A glutamate on a short helix of signal peptidase I from Geoalkalibacter subterraneus sits among polar side chains of the antibody Fv studied here. Nearby, a loop of this target presents more glutamates, a methionine and an arginine. Every structure below, and every gain, loss or tie in binding, is computed rather than measured.

Target sequence: MPYTLFVIDKKDTSVALGDFVAFYADERTRPWFEPGTLMIKEVRATAGDRIRIEKGQMFINDAEVDYGRIDPEVVSKIEEKKKVTPSFDREMVLEEMRFWVMGNQPRTFDSRYWGPISSEQIVGQAYPLF

Starting Fv: VH: DVQLQESGPSLVKPSQTLSLTCSVTGDSVTRNGWSWIRKFPGNRLEYMGYVSNRGRTSYNPSLKSRISITRDTSKNQYYLDLNSVTTEDTATYYCANFGLQYWGQGTLVTVSA VL: DIVLTQSPATLSVTPGNSVSLSCRASQSIIGFFHWYQQKSHESPRLLIKYVSVRESGIPSRFRGRGRGTRFRLSINSVETEDFGMYFCQQSEDNLKTFGGGTKLEIK

Predicted complex (target, then binder):
């Protein structure tokens, strides 16, 4: 993402496609982020949307997504730390109260690698202050 | 400050429908998901199901043929209906948000002839 | 369904001593694992979310850890206010489930 300052509205935990949300990271981000680390990402899919990652390319409702490739350098870092070769290929329909969150850069560590967040992780909506 | 409060009968006869109301203050019922949970004698907790912020429901499979969770957005309330109850449905019933962070006080419902 | 098995069922402790409560899952849990406290005549209270993150207002003597199928709640220097039931809970699947509980009681 570009350098952007955000204000977090902790009283507004409603979530819509395209919103930026602040949320607590969970164990899936280890060892790069500790659980409870505050993260801000853009909501790119919501309940009922179909997520498909096939041969390293992500599709949402059959449409290619900007910055939707599984990045080789992120995979290399995961292999180095976890001592396994991960596969991120998947197909799923997002369940209720689940959100797919992404950054706007190829190497952003986001739902492509650790899956959707739950609404229970959400701290509030985040508003850029450009 | 989100607050939840259960209301409804404390005694229900077998084969009847158990109906409970949860009143929500401090949040809109349409801005979050809302759950029902029960605690049996002997301290076993069972998640019953939820209604999502979009009004969609998801139920514990063990209850799916008997349970209904609905909401009334104008009253800021949501409801539990459990059909065809037996004495095994005697429990303390709680309403809570989807993330189980805010809970009502609980209401004991006894199912007895 | 993900079955959570807590042990021990009852744990007797003198205030000031430390304890560890165990919860084992029938399937691997990546991150949606939580701990609740319930005192007599009260509703469950969220203590630890996402394995290790304390809820606001929870004393630092409560610590969660774990990975995969094995999780623990530690209470360092138990205080008299800590006695009651403790439940683990998972939200990894659509169906949330709870463990059977551990009763923490005064020795």
């Amino acid at each position: 993402m570009p350098y952007t300052l955000f204000v977090i509205d902790k009283k507004d935990t409603s979530v819509a496609l395209g919103d930026f949300v602040a949320f607590y990271a969970d164990e899936r981000t280890r060892p790069w982020f500790e659980p409870g680390t505050l993260m801000i990402k853009e909501v790119r899919a919501t309940a009922g949307d179909r997520i498909r990652i096939e041969k390293g390319q992500m599709f949402i409702n059959d449409a290619e997504v900007d910055y939707g490739r599984i990045d080789p350098e992120v995979v290399s870092k995961i292999e180095e730390k976890k001592k396994v070769t991960p596969s991120f290929d998947r197909e799923m329909v997002l369940e209720e109260m689940r959100f797919w969150v992404m950054g706007n850069q190829p190497r952003t560590f986001d739902s492509r690698y650790w899956g959707p967040i739950s609404s229970e992780q959400i701290v509030g909506q985040a508003y850029p202050l450009f | 400050d989100v607050q939840l409060q259960e209301s409804g009968p404390s005694l229900v006869k077998p084969s009847q429908t158990l109906s409970l109301t949860c009143s929500v203050t401090g949040d809109s019922v349409t801005r979050n998901g809302w759950s029902w949970i029960r605690k049996f004698p002997g301290n076993r907790l069972e998640y019953m199901g939820y209604v999502s912020n979009r009004g969609r429901t998801s139920y514990n499979p063990s209850l799916k043929s008997r349970i209904s969770i609905t909401r009334d957005t104008s009253k800021n309330q949501y409801y539990l209906d459990l059909n065809s109850v037996t004495t095994e449905d005697t429990a303390t019933y709680y309403c809570a948000n989807f993330g189980l962070q805010y809970w009502g006080q609980g209401t004991l419902v006894t199912v007895s002839a | 369904d993900i079955v959570l098995t807590q042990s021990p069922a009852t744990l007797s402790v003198t205030p000031g001593n430390s304890v560890s409560l165990s919860c084992r899952a029938s399937q691997s849990i990546i991150g949606f694992f939580h701990w609740y406290q319930q005192k007599s005549h009260e509703s469950p209270r969220l203590l630890i979310k996402y394995v290790s993150v304390r809820e606001s207002g929870i004393p630092s003597r409560f610590r969660g850890r774990g990975r995969g199928t094995r999780f623990r709640l530690s209470i360092n220097s138990v205080e008299t206010e800590d006695f009651g039931m403790y439940f683990c809970q998972q939200s990894e699947d659509n169906l949330k489930t709870f463990g059977g509980g551990t009763k923490l009681e005064i020795k």

Numbering is sequential along each chain. The helix glutamate, target Glu120, meets light-chain His34, Ser91 and Lys96, while heavy-chain CDR-H2 covers target Glu96 and Met97. Each mutant is compared with the parent, the best design so far.

## Heavy-chain Ser52 and Gly99

Heavy-chain Ser52 to Gly with Gly99 to Ala is predicted to be strongly unfavorable. In the parent, Ser52 hydrogen-bonds to target Glu96 and rests against Met97, while heavy-chain Gly99 grazes target Glu120. The mutant cannot be placed reliably. Losing the hydroxyl or crowding CDR-H3 could be responsible, but the changes are not tested separately.

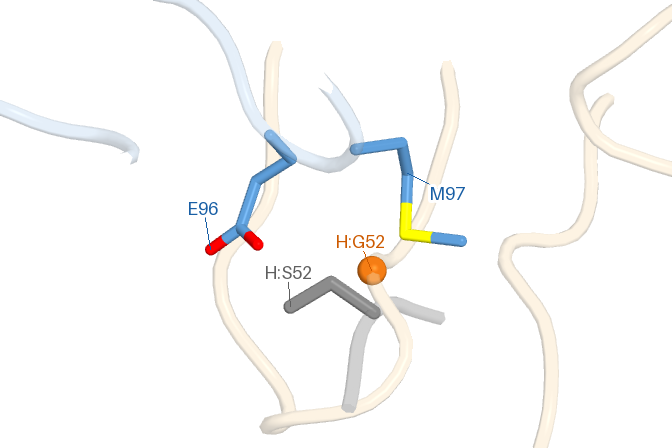
Heavy-chain Ser52 to Gly beside target Glu96 and Met97, with the old side chain gray, the new one orange and target residues blue. In every panel, a dashed line is a polar contact in that particular model; some don't hold up in repeat predictions, and the text doesn't count them.

## Heavy-chain Ser58

Applied to the parent, heavy-chain Ser58 to Arg strongly favors predicted binding. The CDR-H2 serine has no lasting contact, whereas arginine just reaches target Glu95. Elsewhere, light-chain Glu92 and Asn94 gain hydrogen bonds to the same target loop, though some other contacts fade. Positive charge beside an acidic loop plausibly helps, but so light a touch hardly explains the whole gain. This mutant becomes the parent.

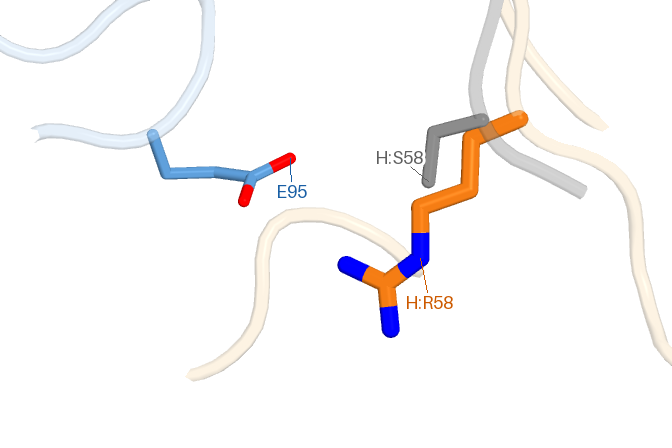
Heavy-chain Ser58 to Arg, with target Glu95.

## Heavy-chain Tyr50 and light-chain Ser52

The computed verdict on heavy-chain Tyr50 to Thr with light-chain Ser52 to Pro is greatly reduced binding. The tyrosine skims target Glu95 through Met97, and the serine skims target Glu27 and Arg30. No dependable pose emerges for the mutant. Such faint contacts explain little, so either residue may instead support its loop's shape.

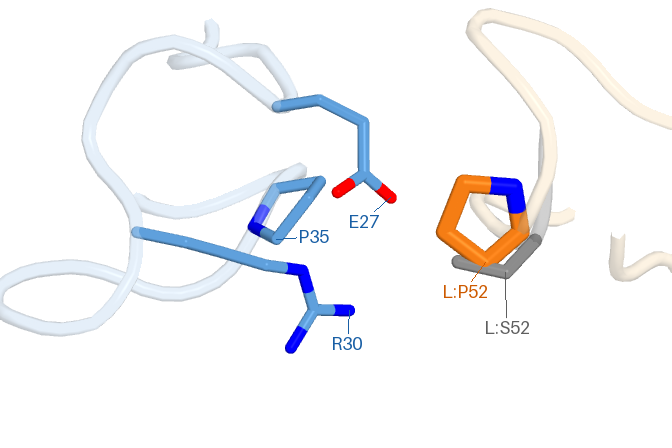
Light-chain Ser52 to Pro, overlaid on the parent's pose near target Glu27, Arg30 and Pro35.

## Heavy-chain Arg54

For the heavy-chain Arg54 to Val mutant, the predicted strength of binding shrinks. This CDR-H2 arginine forms a salt bridge with target Glu96 and lies against Ala47, hydrogen-bonding to its backbone. Valine, short and uncharged, keeps none of these contacts, which probably explains the loss.

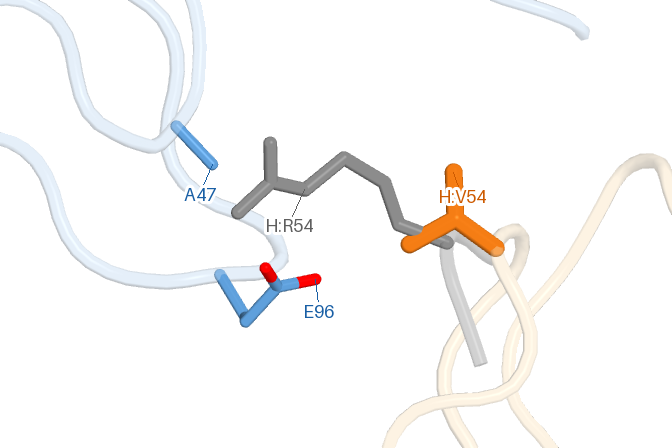
Heavy-chain Arg54 to Val, with target Ala47 and Glu96.

## Alanine at heavy-chain 33

When it comes to heavy-chain Gly33 to Ala, modelled binding gets much worse. The CDR-H1 glycine only brushes target Met97. Alanine presses against it, but heavy-chain Ser52 and Asn53 lose their own packing there. Even a methyl group, it seems, can gain a contact at its neighbors' expense.

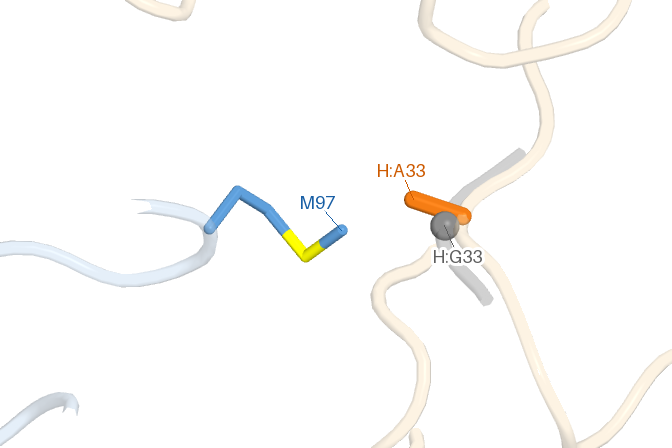
Heavy-chain Gly33 to Ala, with target Met97.

## Heavy-chain Phe98

Heavy-chain Phe98 to Val is computed to be highly unfavorable. The CDR-H3 ring lies against target Met97, and with valine no convincing complex is found. Aromatic rings pair well with methionine's sulfur, and valine is probably too short to substitute.

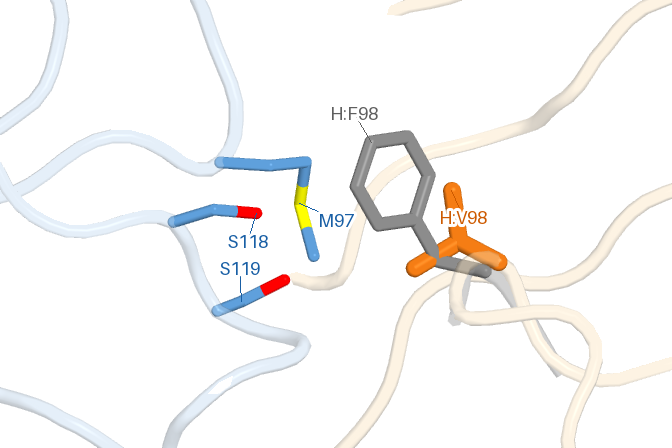
Heavy-chain Phe98 to Val, overlaid on the parent's pose near target Met97, Ser118 and Ser119.

## Light-chain Ile29 and Phe32

Applied together, light-chain Ile29 to Val and Phe32 to Pro favor predicted binding. Phenylalanine touches target Asp26, Ser118 and Gln121, whereas proline sits against Glu120 and Gln121. Valine grazes target Glu27, where isoleucine has no stable contact. Light-chain Ile30 also gains a backbone hydrogen bond with target Glu27, and heavy-chain Phe98 reaches target Glu120. CDR-L1 may be settling into a better fit, though neither change can be credited alone. Both are carried forward.

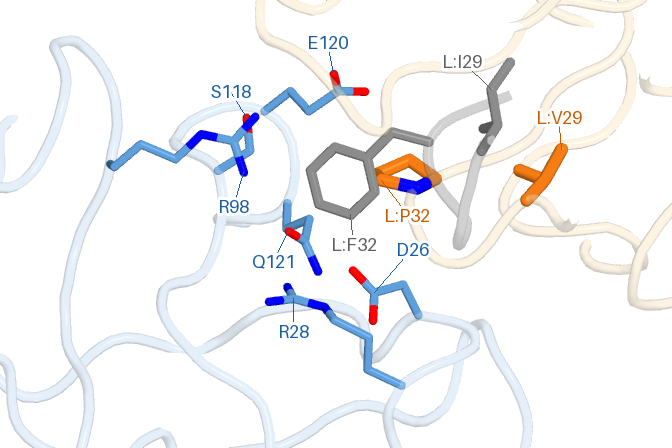
Light-chain Ile29 to Val and Phe32 to Pro, with target Asp26, Ser118, Glu120 and Gln121.

## Heavy-chain Arg54 and light-chain Asn94

The predicted verdict on heavy-chain Arg54 to Tyr with light-chain Asn94 to Lys is sharply reduced binding. Tyrosine touches target Glu96 but gives up the salt bridge and the bond to Ala47. In CDR-L3, asparagine hydrogen-bonds to target Glu95, Arg98 and the Glu96 backbone, while lysine merely brushes Arg98. Both losses probably matter: an amide can donate and accept hydrogen bonds, but lysine's amine only donates.

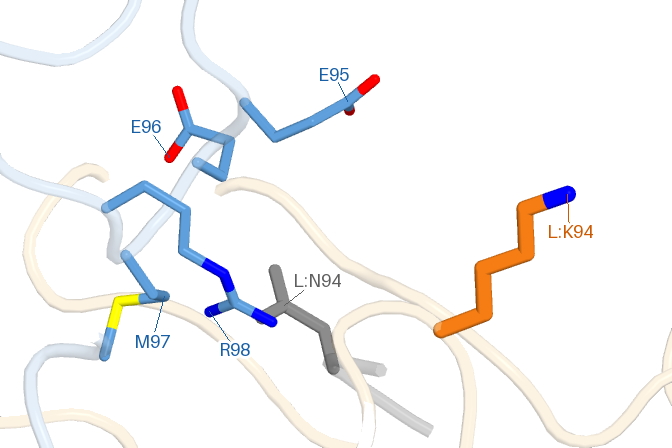
Light-chain Asn94 to Lys, with target Glu95 through Arg98.

## Heavy-chain Asn53

For the heavy-chain Asn53 to Arg mutant, the expected strength of binding stays about the same. The CDR-H2 asparagine skims target Glu96 and Met97. Arginine lies along target Met97 and Phe99 and hydrogen-bonds to the Val15 backbone. The cost of ordering a long side chain may cancel these gains, and the parent is kept.

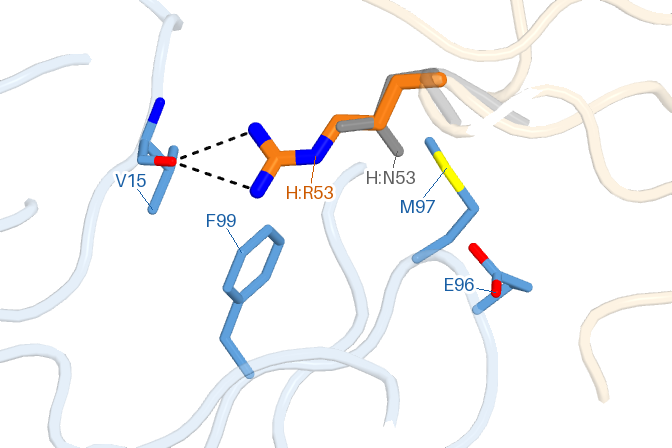
Heavy-chain Asn53 to Arg, with target Val15, Glu96, Met97 and Phe99.

## Asparagine at heavy-chain 33

With heavy-chain Gly33 to Asn, predicted binding gets worse. Asparagine fits against target Met97 and hydrogen-bonds to Ser119, but the salt bridge that heavy-chain Arg58 makes with target Glu95 in the current parent disappears. As with alanine, filling this space appears to unsettle other contacts.

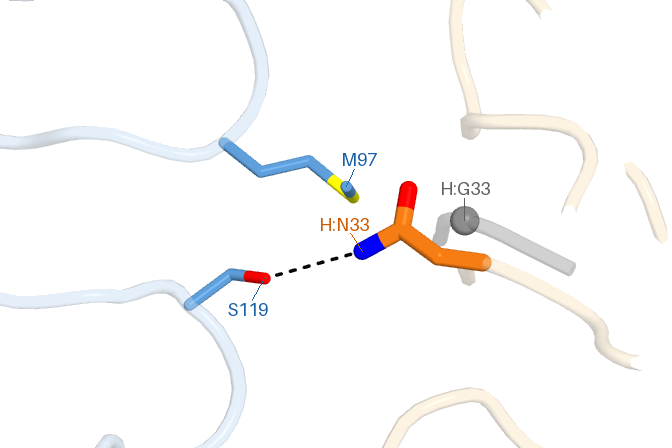
Heavy-chain Gly33 to Asn, with target Met97 and Ser119.

## Glutamate at light-chain 31

Light-chain Gly31 to Glu is modelled as very unfavorable. The CDR-L1 glycine lies just within reach of target Asp26. Glutamate gains a salt bridge with target Arg98 but puts negative charge beside Asp26, and light-chain Ile30 and Arg67 lose their bonds to target Glu27. Repulsion or crowding likely outweighs the new pairing.

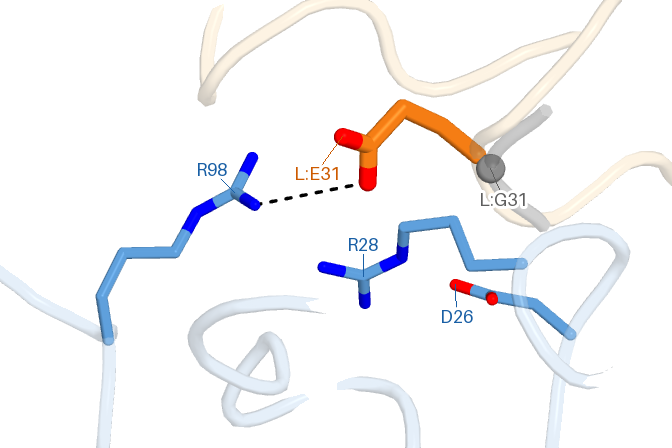
Light-chain Gly31 to Glu, with target Asp26, Arg28 and Arg98.

## Heavy-chain Arg56

Applied to the parent, heavy-chain Arg56 to Thr is predicted to be roughly binding-neutral. Both side chains rest against target Glu96, suggesting that this CDR-H2 position does not need a charge. Heavy-chain Arg54 loses its packing against target Ala47 at little apparent cost. The parent stays.

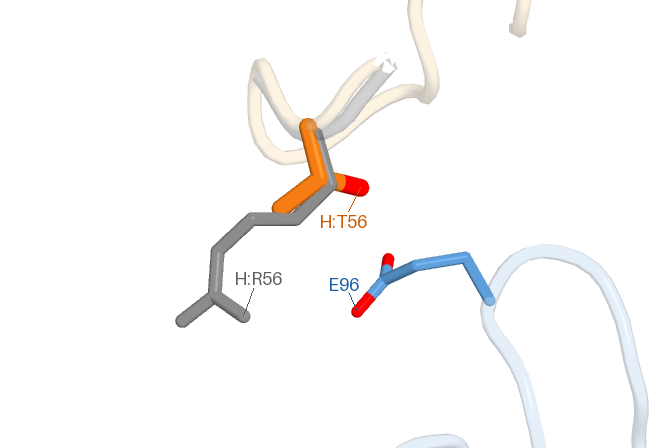
Heavy-chain Arg56 to Thr, with target Glu96.

## Aspartate at light-chain 31

The computed verdict on light-chain Gly31 to Asp is much weaker binding. This mutant has no trustworthy pose to inspect. As with glutamate, an acid replacing glycine beside target Asp26 may be repelled or may simply lack room.

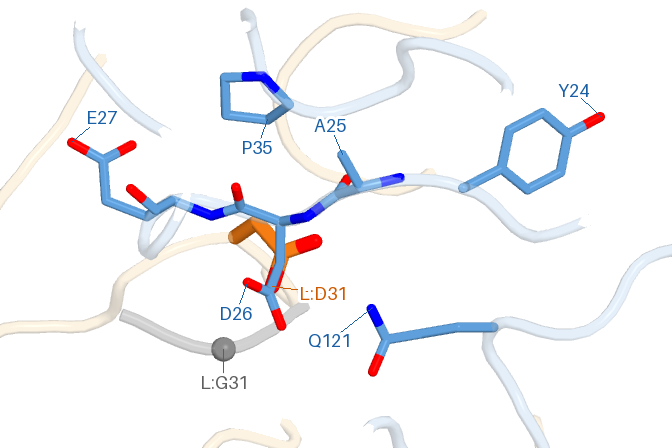
Light-chain Gly31 to Asp, overlaid on the parent's pose near target Tyr24 through Glu27.

## Light-chain His34

For the light-chain His34 to Arg mutant, the predicted strength of binding falls. A hydrogen bond to target Glu120 becomes a salt bridge, but light-chain Pro32 and Val53 lose their packing against target Gln121 and Gly36, respectively. Light-chain Lys96 already pairs with that glutamate, so a bulky extra cation may disturb more than it adds.

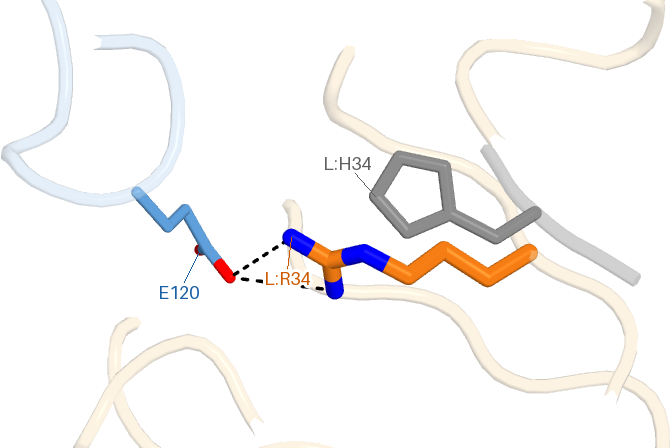
Light-chain His34 to Arg, with target Glu120.

## What the predictions favor

The best design carries heavy-chain Ser58 to Arg with light-chain Ile29 to Val and Phe32 to Pro. Its interface is modelled with confidence, and it is predicted to bind far better than the starting Fv.

Final Fv: VH: DVQLQESGPSLVKPSQTLSLTCSVTGDSVTRNGWSWIRKFPGNRLEYMGYVSNRGRTRYNPSLKSRISITRDTSKNQYYLDLNSVTTEDTATYYCANFGLQYWGQGTLVTVSA VL: DIVLTQSPATLSVTPGNSVSLSCRASQSVIGPFHWYQQKSHESPRLLIKYVSVRESGIPSRFRGRGRGTRFRLSINSVETEDFGMYFCQQSEDNLKTFGGGTKLEIK

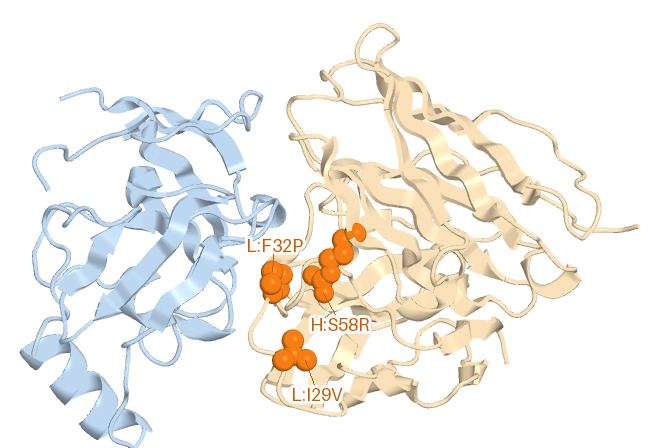
The final complex, with the target pale blue, the Fv pale orange and the changed side chains as orange spheres.

At the target's acidic loop, the predictions favor arginines at heavy-chain 54 and 58, facing target Glu96 and Glu95, along with hydrogen bonds from heavy-chain Ser52 and light-chain Asn94. Target Met97 suits an aromatic ring at heavy-chain 98, with glycine leaving room at heavy-chain 33. Target Glu120 is well served by light-chain His34, Ser91 and Lys96, and light-chain Val29 and Pro32 are favored as a pair. Heavy-chain 53 and 56 tolerate the changes tried.

The predictions discourage acids at light-chain 31 beside target Asp26, added bulk at heavy-chain 33 and arginine at light-chain 34. On this surface, a new contact tends not to repay the established ones it displaces.